Redesigning an antibody Fv against the antitoxin HigA-2

The starting design was an antibody Fv, a pair of heavy and light variable domains, modelled against the antitoxin HigA-2 from Pseudomonadota.

Target sequence: MSDILKAVHKTAKGLQKSGAINKTTMRKFDALCLTTIHEFTPEQVRTLRQKNNLSQPVFARYFNVSDKLVKKWEQGESKPRGAALKMLSLAEKKGLEVIA

Starting design: VH: EVQLQESGPSLVKPSQTLSLTCSVTGDSISSIQWSWIRKFPGNKLEYMGYILKSVFTDYHPSLKSRISITRDTSKNQYYLQLNSVTTEDTATYYCASDGGTVWGAGTTVTVSS VL: DIVLTQSPATLSVTPGDSVSLSCRASQSVSKNLHWYQQKSHESPRLLIKYASTSVSGIPSRFSGSGSGTDFTLSINSVETEDFGMYFCQQDSTDLGTFGGGTKLEIK

Every structure and verdict here reflects a prediction of the interface, and none comes from an experiment. Binder residues carry the prefix H: (heavy chain) or L: (light chain) and are numbered sequentially along each chain, not by an antibody scheme. Residues without a prefix belong to the target.

The Fv sat across the target's Asn53–Ser55 loop and the helix after it. On the heavy side, H:Ile32 lay against Leu54, Tyr62 and Leu96, while H:Gln33, H:Tyr50 and H:Leu52 gathered around Val58. H:Phe56 met Arg61, and H:Lys53 reached Tyr62 and Ala100. The light side was more polar, with hydrogen bonds from L:Asn32 to Arg49 and Gln56, from L:Lys49 to Asn53, from L:Tyr50 to the Leu54 backbone, and from the L:Ser92 backbone to Lys71. Each candidate was built on and compared with the best design so far, called the reference, which was initially this Fv.

Candidate 1. Tryptophan in place of H:Phe56, with phenylalanine in place of L:Asp94, was predicted to be strongly deleterious. The larger ring at H:56 in CDR-H2 rested against Arg61 as the smaller one had, and L:94 in CDR-L3 still only grazed Pro57. H:Asp58 gained a salt bridge to Arg61, while H:Thr101 left Asn53. The added aromatic bulk found no new partner, but these contacts did not explain so large a decline.

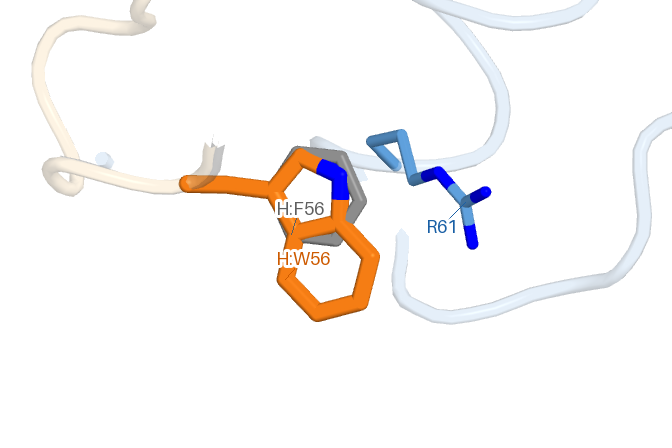
Tryptophan in place of H:Phe56 beside Arg61, with the old side chain gray, the new one orange and the target blue, as in all close-ups. Here and below, any dashes link polar atoms that lie close in one sampled model; only those that persist from model to model count as bonds in the text.

Candidate 2. With valine in place of H:Leu52 and phenylalanine in place of L:Lys49, predicted affinity decreased sharply. The Fv could no longer be placed reliably, so new contacts could not be read. The leucine had spanned Val58 and Tyr62, and the shorter valine may have lacked that reach. Phenylalanine could not supply the hydrogen bond that the framework lysine had made to Asn53. Either change could have been responsible.

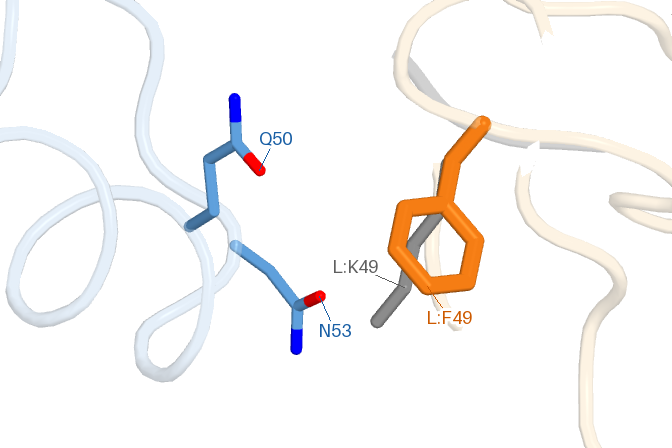
Phenylalanine in place of L:Lys49, laid onto the reference pose near Gln50 and Asn53.

Candidate 3. Lysine in place of L:Tyr50 and leucine in place of L:Ser92 were heavily disfavored by the calculation. Again no trustworthy binding arrangement emerged. The CDR-L2 tyrosine had both leaned on Gln50 and hydrogen-bonded to the Leu54 backbone, a double role that a flexible lysine would probably fill poorly. The serine had bonded to Lys71 through its backbone, and the effect of leucine there could not be separated out.

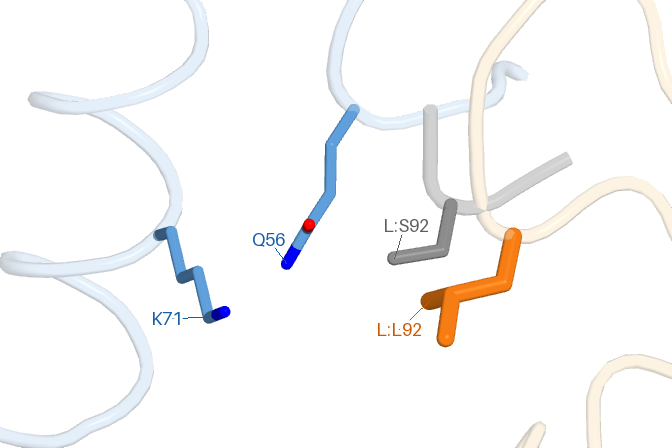
Leucine in place of L:Ser92, with Gln56 and Lys71.

Candidate 4. Asparagine in place of H:Asp98, together with glutamine in place of L:Ser92, was expected to reduce affinity. The glutamine lay against Lys71, but the backbone hydrogen bond to that residue was gone. In CDR-H3, the aspartate had only brushed Asn53, and the asparagine did no more than brush Asn52 and Asn53. H:Thr101 also lost its contact with Asn53. Trading a directional bond for simple contact may have contributed.

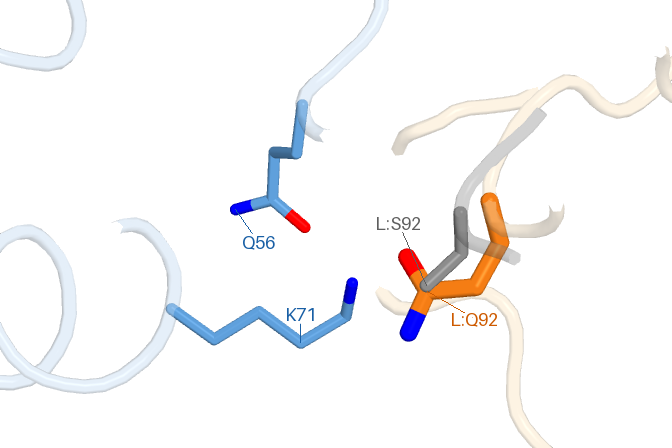
Glutamine in place of L:Ser92, with Gln56 and Lys71.

Candidate 5. Glycine in place of H:Asp58 and serine in place of L:Asp91 were predicted to impair binding severely. Neither residue at H:58 had a lasting target contact, and serine at L:91 touched Ser55 as the aspartate had. L:Asp94 settled against Pro57, but the neighboring bond from the L:Ser92 backbone to Lys71 disappeared. This hinted at a shift in CDR-L3, though glycine could also have loosened CDR-H2. The starting design remained the reference.

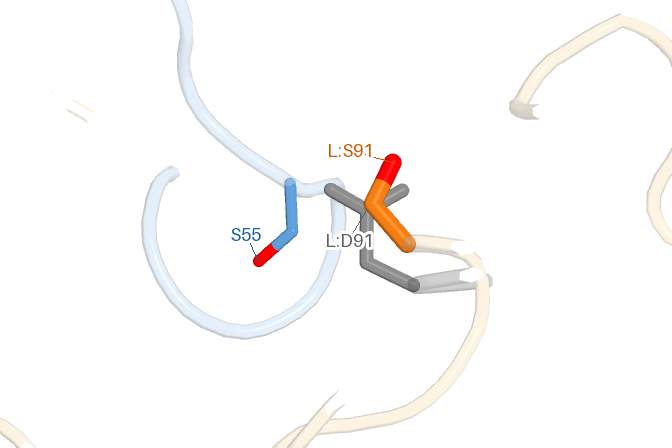
Serine in place of L:Asp91, beside Ser55.

Candidate 6. Arginine in place of H:Lys53 and asparagine in place of H:Ser54 were predicted to improve binding. The lysine had touched Ala100 and bonded to Tyr62 through its backbone. The arginine lacked that bond but lay against Tyr62, Glu97 and Ala100, plausibly suiting a patch with an aromatic ring and a negative charge. Where serine had hardly reached Tyr62, asparagine hydrogen-bonded to its backbone and contacted both it and Ala100. H:Ile32 also reached Glu97, and H:Asp58 met Arg61. The wider coverage apparently outweighed the further loss of hydrogen bonds from H:Ile32 to Tyr62, L:Asn32 to Arg49 and L:Tyr50 to Leu54. This candidate became the reference.

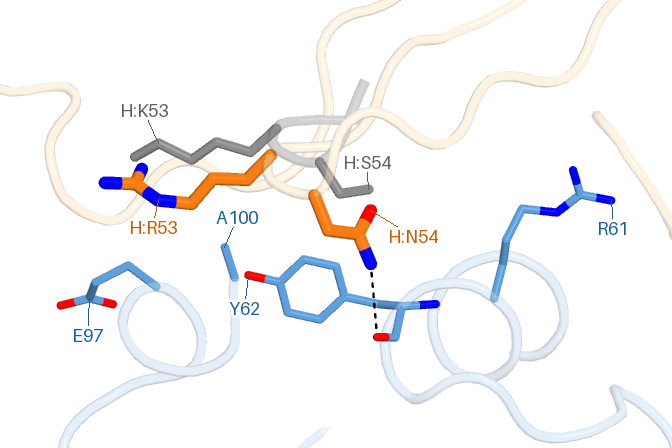
Arginine in place of H:Lys53 and asparagine in place of H:Ser54, with Arg61, Tyr62, Glu97 and Ala100.

Candidate 7. With arginine in place of H:Val55 and tyrosine in place of L:Ser92, predicted affinity increased. The tyrosine kept the backbone hydrogen bond to Lys71 and added side-chain contact, as an aromatic ring can along a lysine's hydrocarbon stem. H:55 had no persistent partner before or after, and H:Asp58 drew back from Arg61. The tyrosine offered the more visible explanation, but it was not tested alone. Both changes were carried forward.

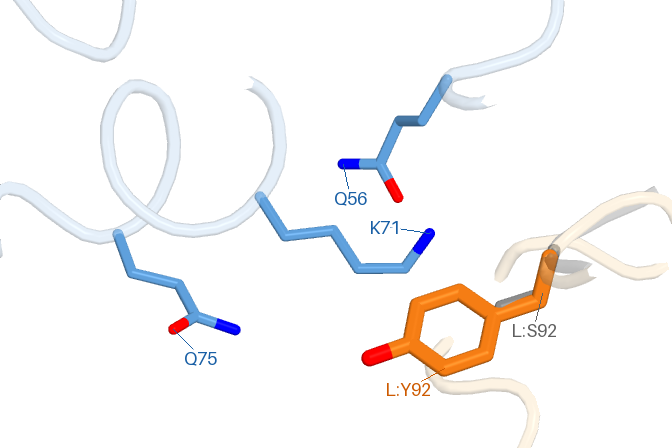
Tyrosine in place of L:Ser92, with Gln56, Lys71 and Gln75.

Candidate 8. Arginine in place of H:Ile32, with serine in place of L:Thr93, was expected to reduce affinity greatly. The CDR-H1 isoleucine had nestled among Leu54, Tyr62, Leu96 and Glu97, whereas the arginine held on to nothing. H:Gln33 moved from Val58 to Leu54 and Tyr62, H:Leu52 lost Arg61, and H:Arg53 lost Glu97. L:93 stayed at the fringe of Pro57. A long, charged side chain probably could not occupy this largely hydrophobic site.

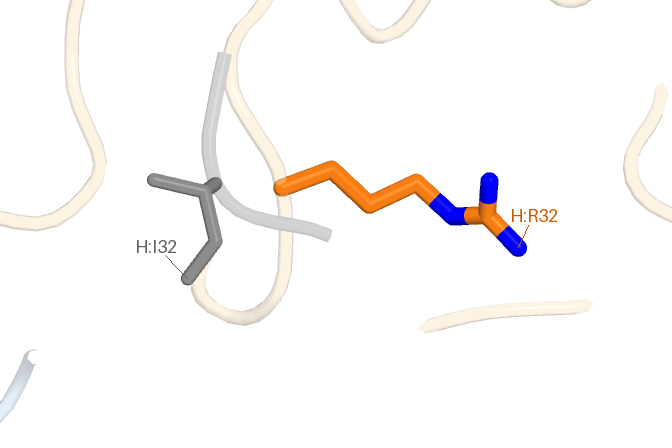
Arginine in place of H:Ile32, with the old binder laid onto the new pose and no target residue near enough to draw.

Candidate 9. Arginine in place of H:Ile32, this time with aspartate in place of H:Gly99, was predicted to be highly deleterious. No dependable pose was found. The glycine had only skimmed Asn53, and the aspartate's own effect was unknown. Two large declines with arginine at H:32 strengthened the inference that the isoleucine's nonpolar contacts mattered.

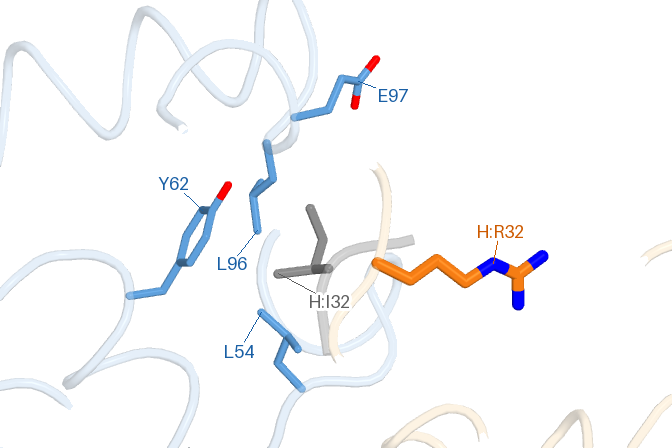
Arginine in place of H:Ile32, laid onto the reference pose among Leu54, Tyr62, Leu96 and Glu97.

Candidate 10. Glutamine in place of H:Asp58 and isoleucine in place of H:Gly99 were favored by the calculation. Where glycine had made little contact, isoleucine fitted against Asn53 and Leu54 and formed a backbone-to-backbone hydrogen bond with Asn53. H:Asp98 also met Asn53, and hydrogen bonds appeared from L:Lys49 to Asn53 and from L:Tyr50 to the Leu54 backbone. H:Ile32 lost Glu97, H:Thr57 lost a backbone bond to Arg61, and H:58 remained marginal to Arg61. The branched side chain may have filled a gap and steadied CDR-H3 against the target loop, although the glutamine's share was unresolved. The pair entered the reference.

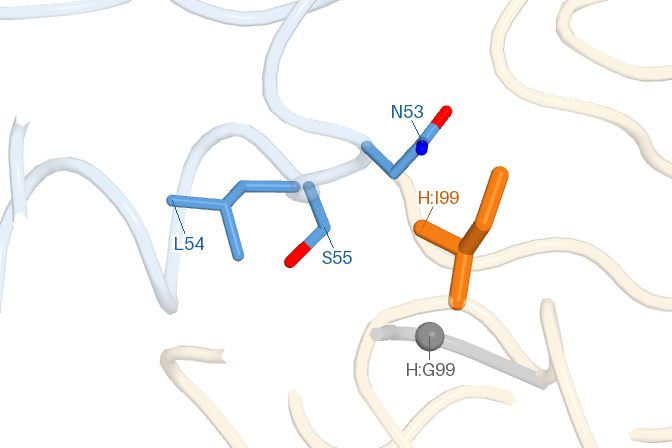
Isoleucine in place of H:Gly99, with Asn53, Leu54 and Ser55.

Candidate 11. Tyrosine in place of H:Ile99 and glutamate in place of L:Lys49 were predicted to impair binding greatly. The model no longer settled on a credible complex. Both replaced residues had hydrogen-bonded to Asn53, so that site was disturbed from two sides. Tyrosine may have been too large for the space beside Leu54, and glutamate reversed the lysine's charge and removed its hydrogen-bond donor.

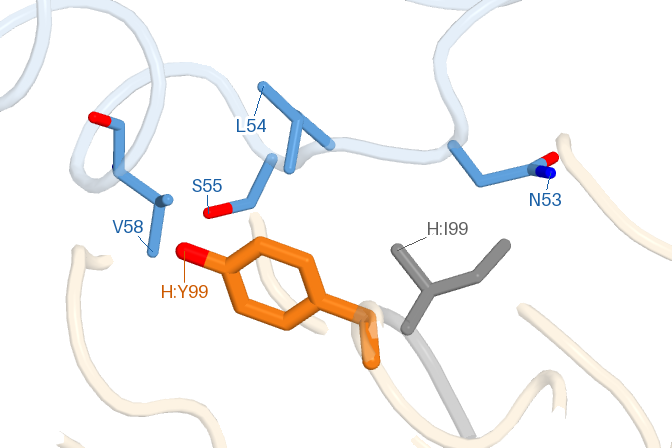
Tyrosine in place of H:Ile99, laid onto the reference pose near Asn53, Leu54, Ser55 and Val58.

Candidate 12. Leucine in place of L:Tyr50, with histidine in place of L:Asp91, brought a large decrease in predicted affinity. Leucine kept the contact with Gln50 but, having no hydroxyl, lost the hydrogen bond to the Leu54 backbone. Histidine still touched Ser55. A new contact and hydrogen bond between H:Tyr50 and Arg61 did not compensate. The lost bond was one plausible cost, and the removal of the aspartate another.

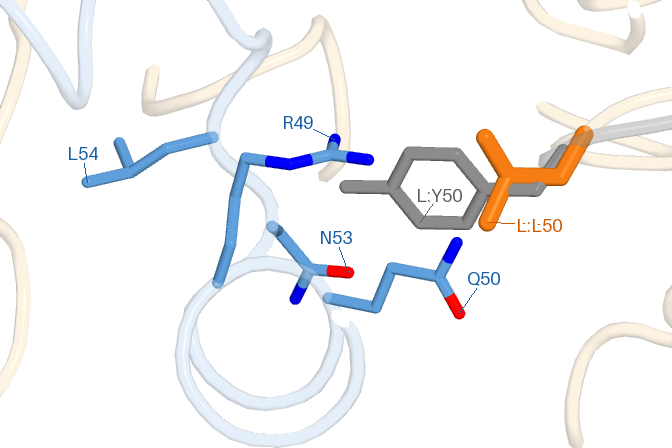
Leucine in place of L:Tyr50, with Arg49, Gln50, Asn53 and Leu54.

Candidate 13. Histidine in place of H:Thr101 and aspartate in place of L:Tyr92 were predicted to be neutral. The aspartate preserved the backbone bond to Lys71 and exchanged the tyrosine's packing for a salt bridge. L:Asn32 bonded to Gln56 and L:Asp94 formed a salt bridge with Arg61, while H:101 stayed at the edge of Asn53. Lys71 seemed to accept either a ring or an opposite charge. The reference was kept.

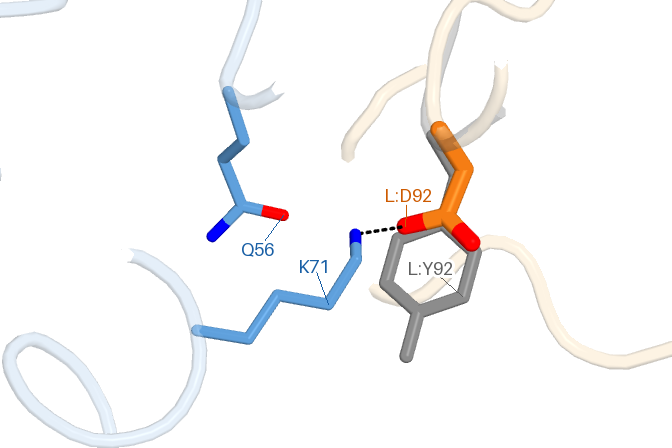
Aspartate in place of L:Tyr92, with Gln56 and Lys71.

Candidate 14. Histidines in place of H:Ile29 and H:Ser30 left predicted affinity essentially unchanged. In CDR-H1, H:29 largely gave up its contact with Glu97, while H:30 went from a faint touch to a hydrogen bond with it. One interaction with the glutamate may simply have offset the other, and the changes were not adopted.

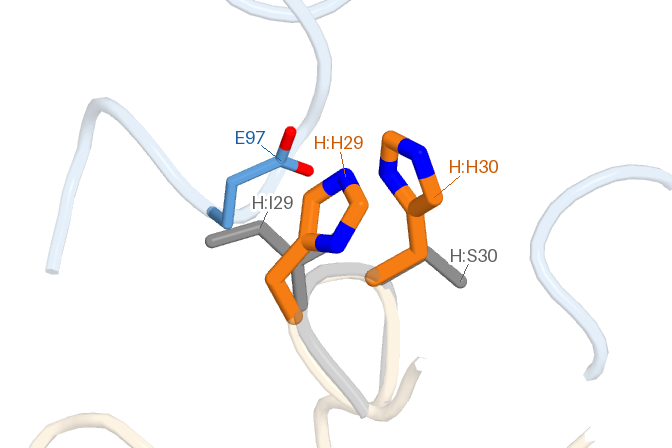
Histidines in place of H:Ile29 and H:Ser30, beside Glu97.

Candidate 15. Asparagine in place of L:Asp91 and tyrosine in place of L:Asp94 were strongly disfavored by the calculation. The asparagine stayed against Ser55, but the tyrosine scarcely met Pro57, which the aspartate had contacted in the reference. H:Arg53 also lost Tyr62. Removing two negative charges near a target surface bearing Arg61 and Lys71 may have hurt, though the contacts alone did not account for the size of the drop.

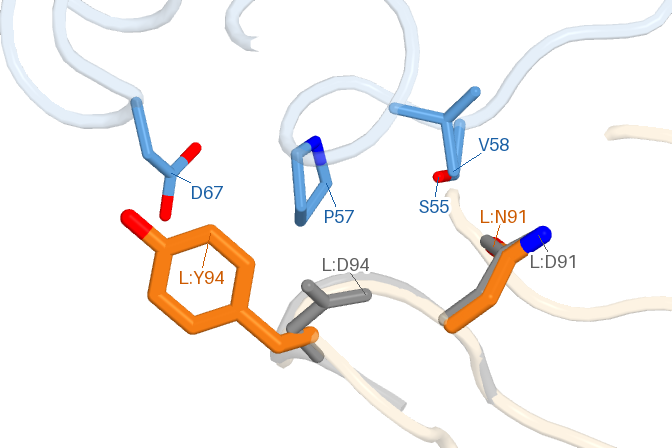
Asparagine in place of L:Asp91 and tyrosine in place of L:Asp94, with Ser55, Pro57, Val58 and Asp67.

Candidate 16. Serine in place of H:Asn54, with threonine in place of H:Ile99, was expected to reduce affinity substantially. Serine lost the asparagine's contacts with Tyr62 and Ala100. Threonine, branched like isoleucine but smaller and polar, lost Leu54 and the backbone bond, and only grazed Asn53. H:Asp98 left Asn53 too. Hydrogen bonds from the H:Ile32 and H:Arg53 backbones to Tyr62, and from H:Tyr50 to Arg61, did not make up for this. Both shorter side chains appeared to lack the necessary reach.

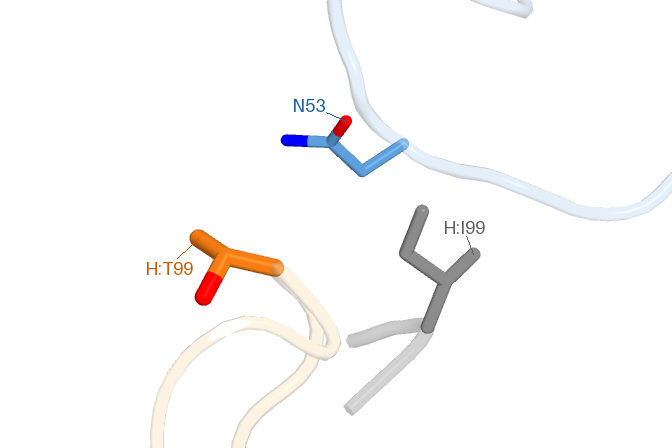
Threonine in place of H:Ile99 beside Asn53, with the old binder laid onto the new pose.

The best design overall was candidate 10, which carried H:Arg53, H:Asn54, H:Arg55, H:Gln58, H:Ile99 and L:Tyr92. Its interface was modelled with confidence, and it was predicted to bind far better than the start.

Final design: VH: EVQLQESGPSLVKPSQTLSLTCSVTGDSISSIQWSWIRKFPGNKLEYMGYILRNRFTQYHPSLKSRISITRDTSKNQYYLQLNSVTTEDTATYYCASDIGTVWGAGTTVTVSS VL: DIVLTQSPATLSVTPGDSVSLSCRASQSVSKNLHWYQQKSHESPRLLIKYASTSVSGIPSRFSGSGSGTDFTLSINSVETEDFGMYFCQQDYTDLGTFGGGTKLEIK

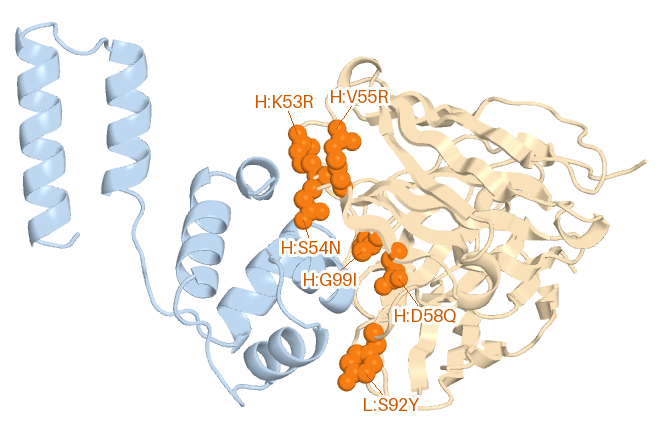
The whole final complex, with the target pale blue, the binder pale orange and the side chains that differ from the start shown as orange spheres.

Because changes came in pairs, the preferences at single positions remained inferences. The predictions favored a nonpolar core, with H:Ile32 against Leu54, Tyr62 and Leu96, and H:Leu52 against Val58, Arg61 and Tyr62, flanked by H:Gln33, H:Tyr50 and H:Phe56. Toward Tyr62, Glu97 and Ala100, they favored polar side chains with enough reach, as in H:Arg53 and H:Asn54. The Asn53–Leu54 loop was best served by a medium-sized, branched hydrophobic residue at H:99 and by hydrogen-bond donors at L:Lys49 and L:Tyr50. At Lys71, tyrosine or aspartate at L:92 fared well, each keeping the backbone hydrogen bond.

The combinations to avoid, according to the predictions, put arginine at H:32, shortened H:Leu52, placed a polar or bulky aromatic residue at H:99, or replaced L:Lys49 or L:Tyr50. Every candidate that replaced L:Asp91 or put an aromatic ring at L:94 also fell far behind, although the contacts did not fully show why. Overall, the calculations favored added contact around Tyr62, the Asn53 loop and Lys71, with the hydrophobic core and the light-chain aspartates left intact.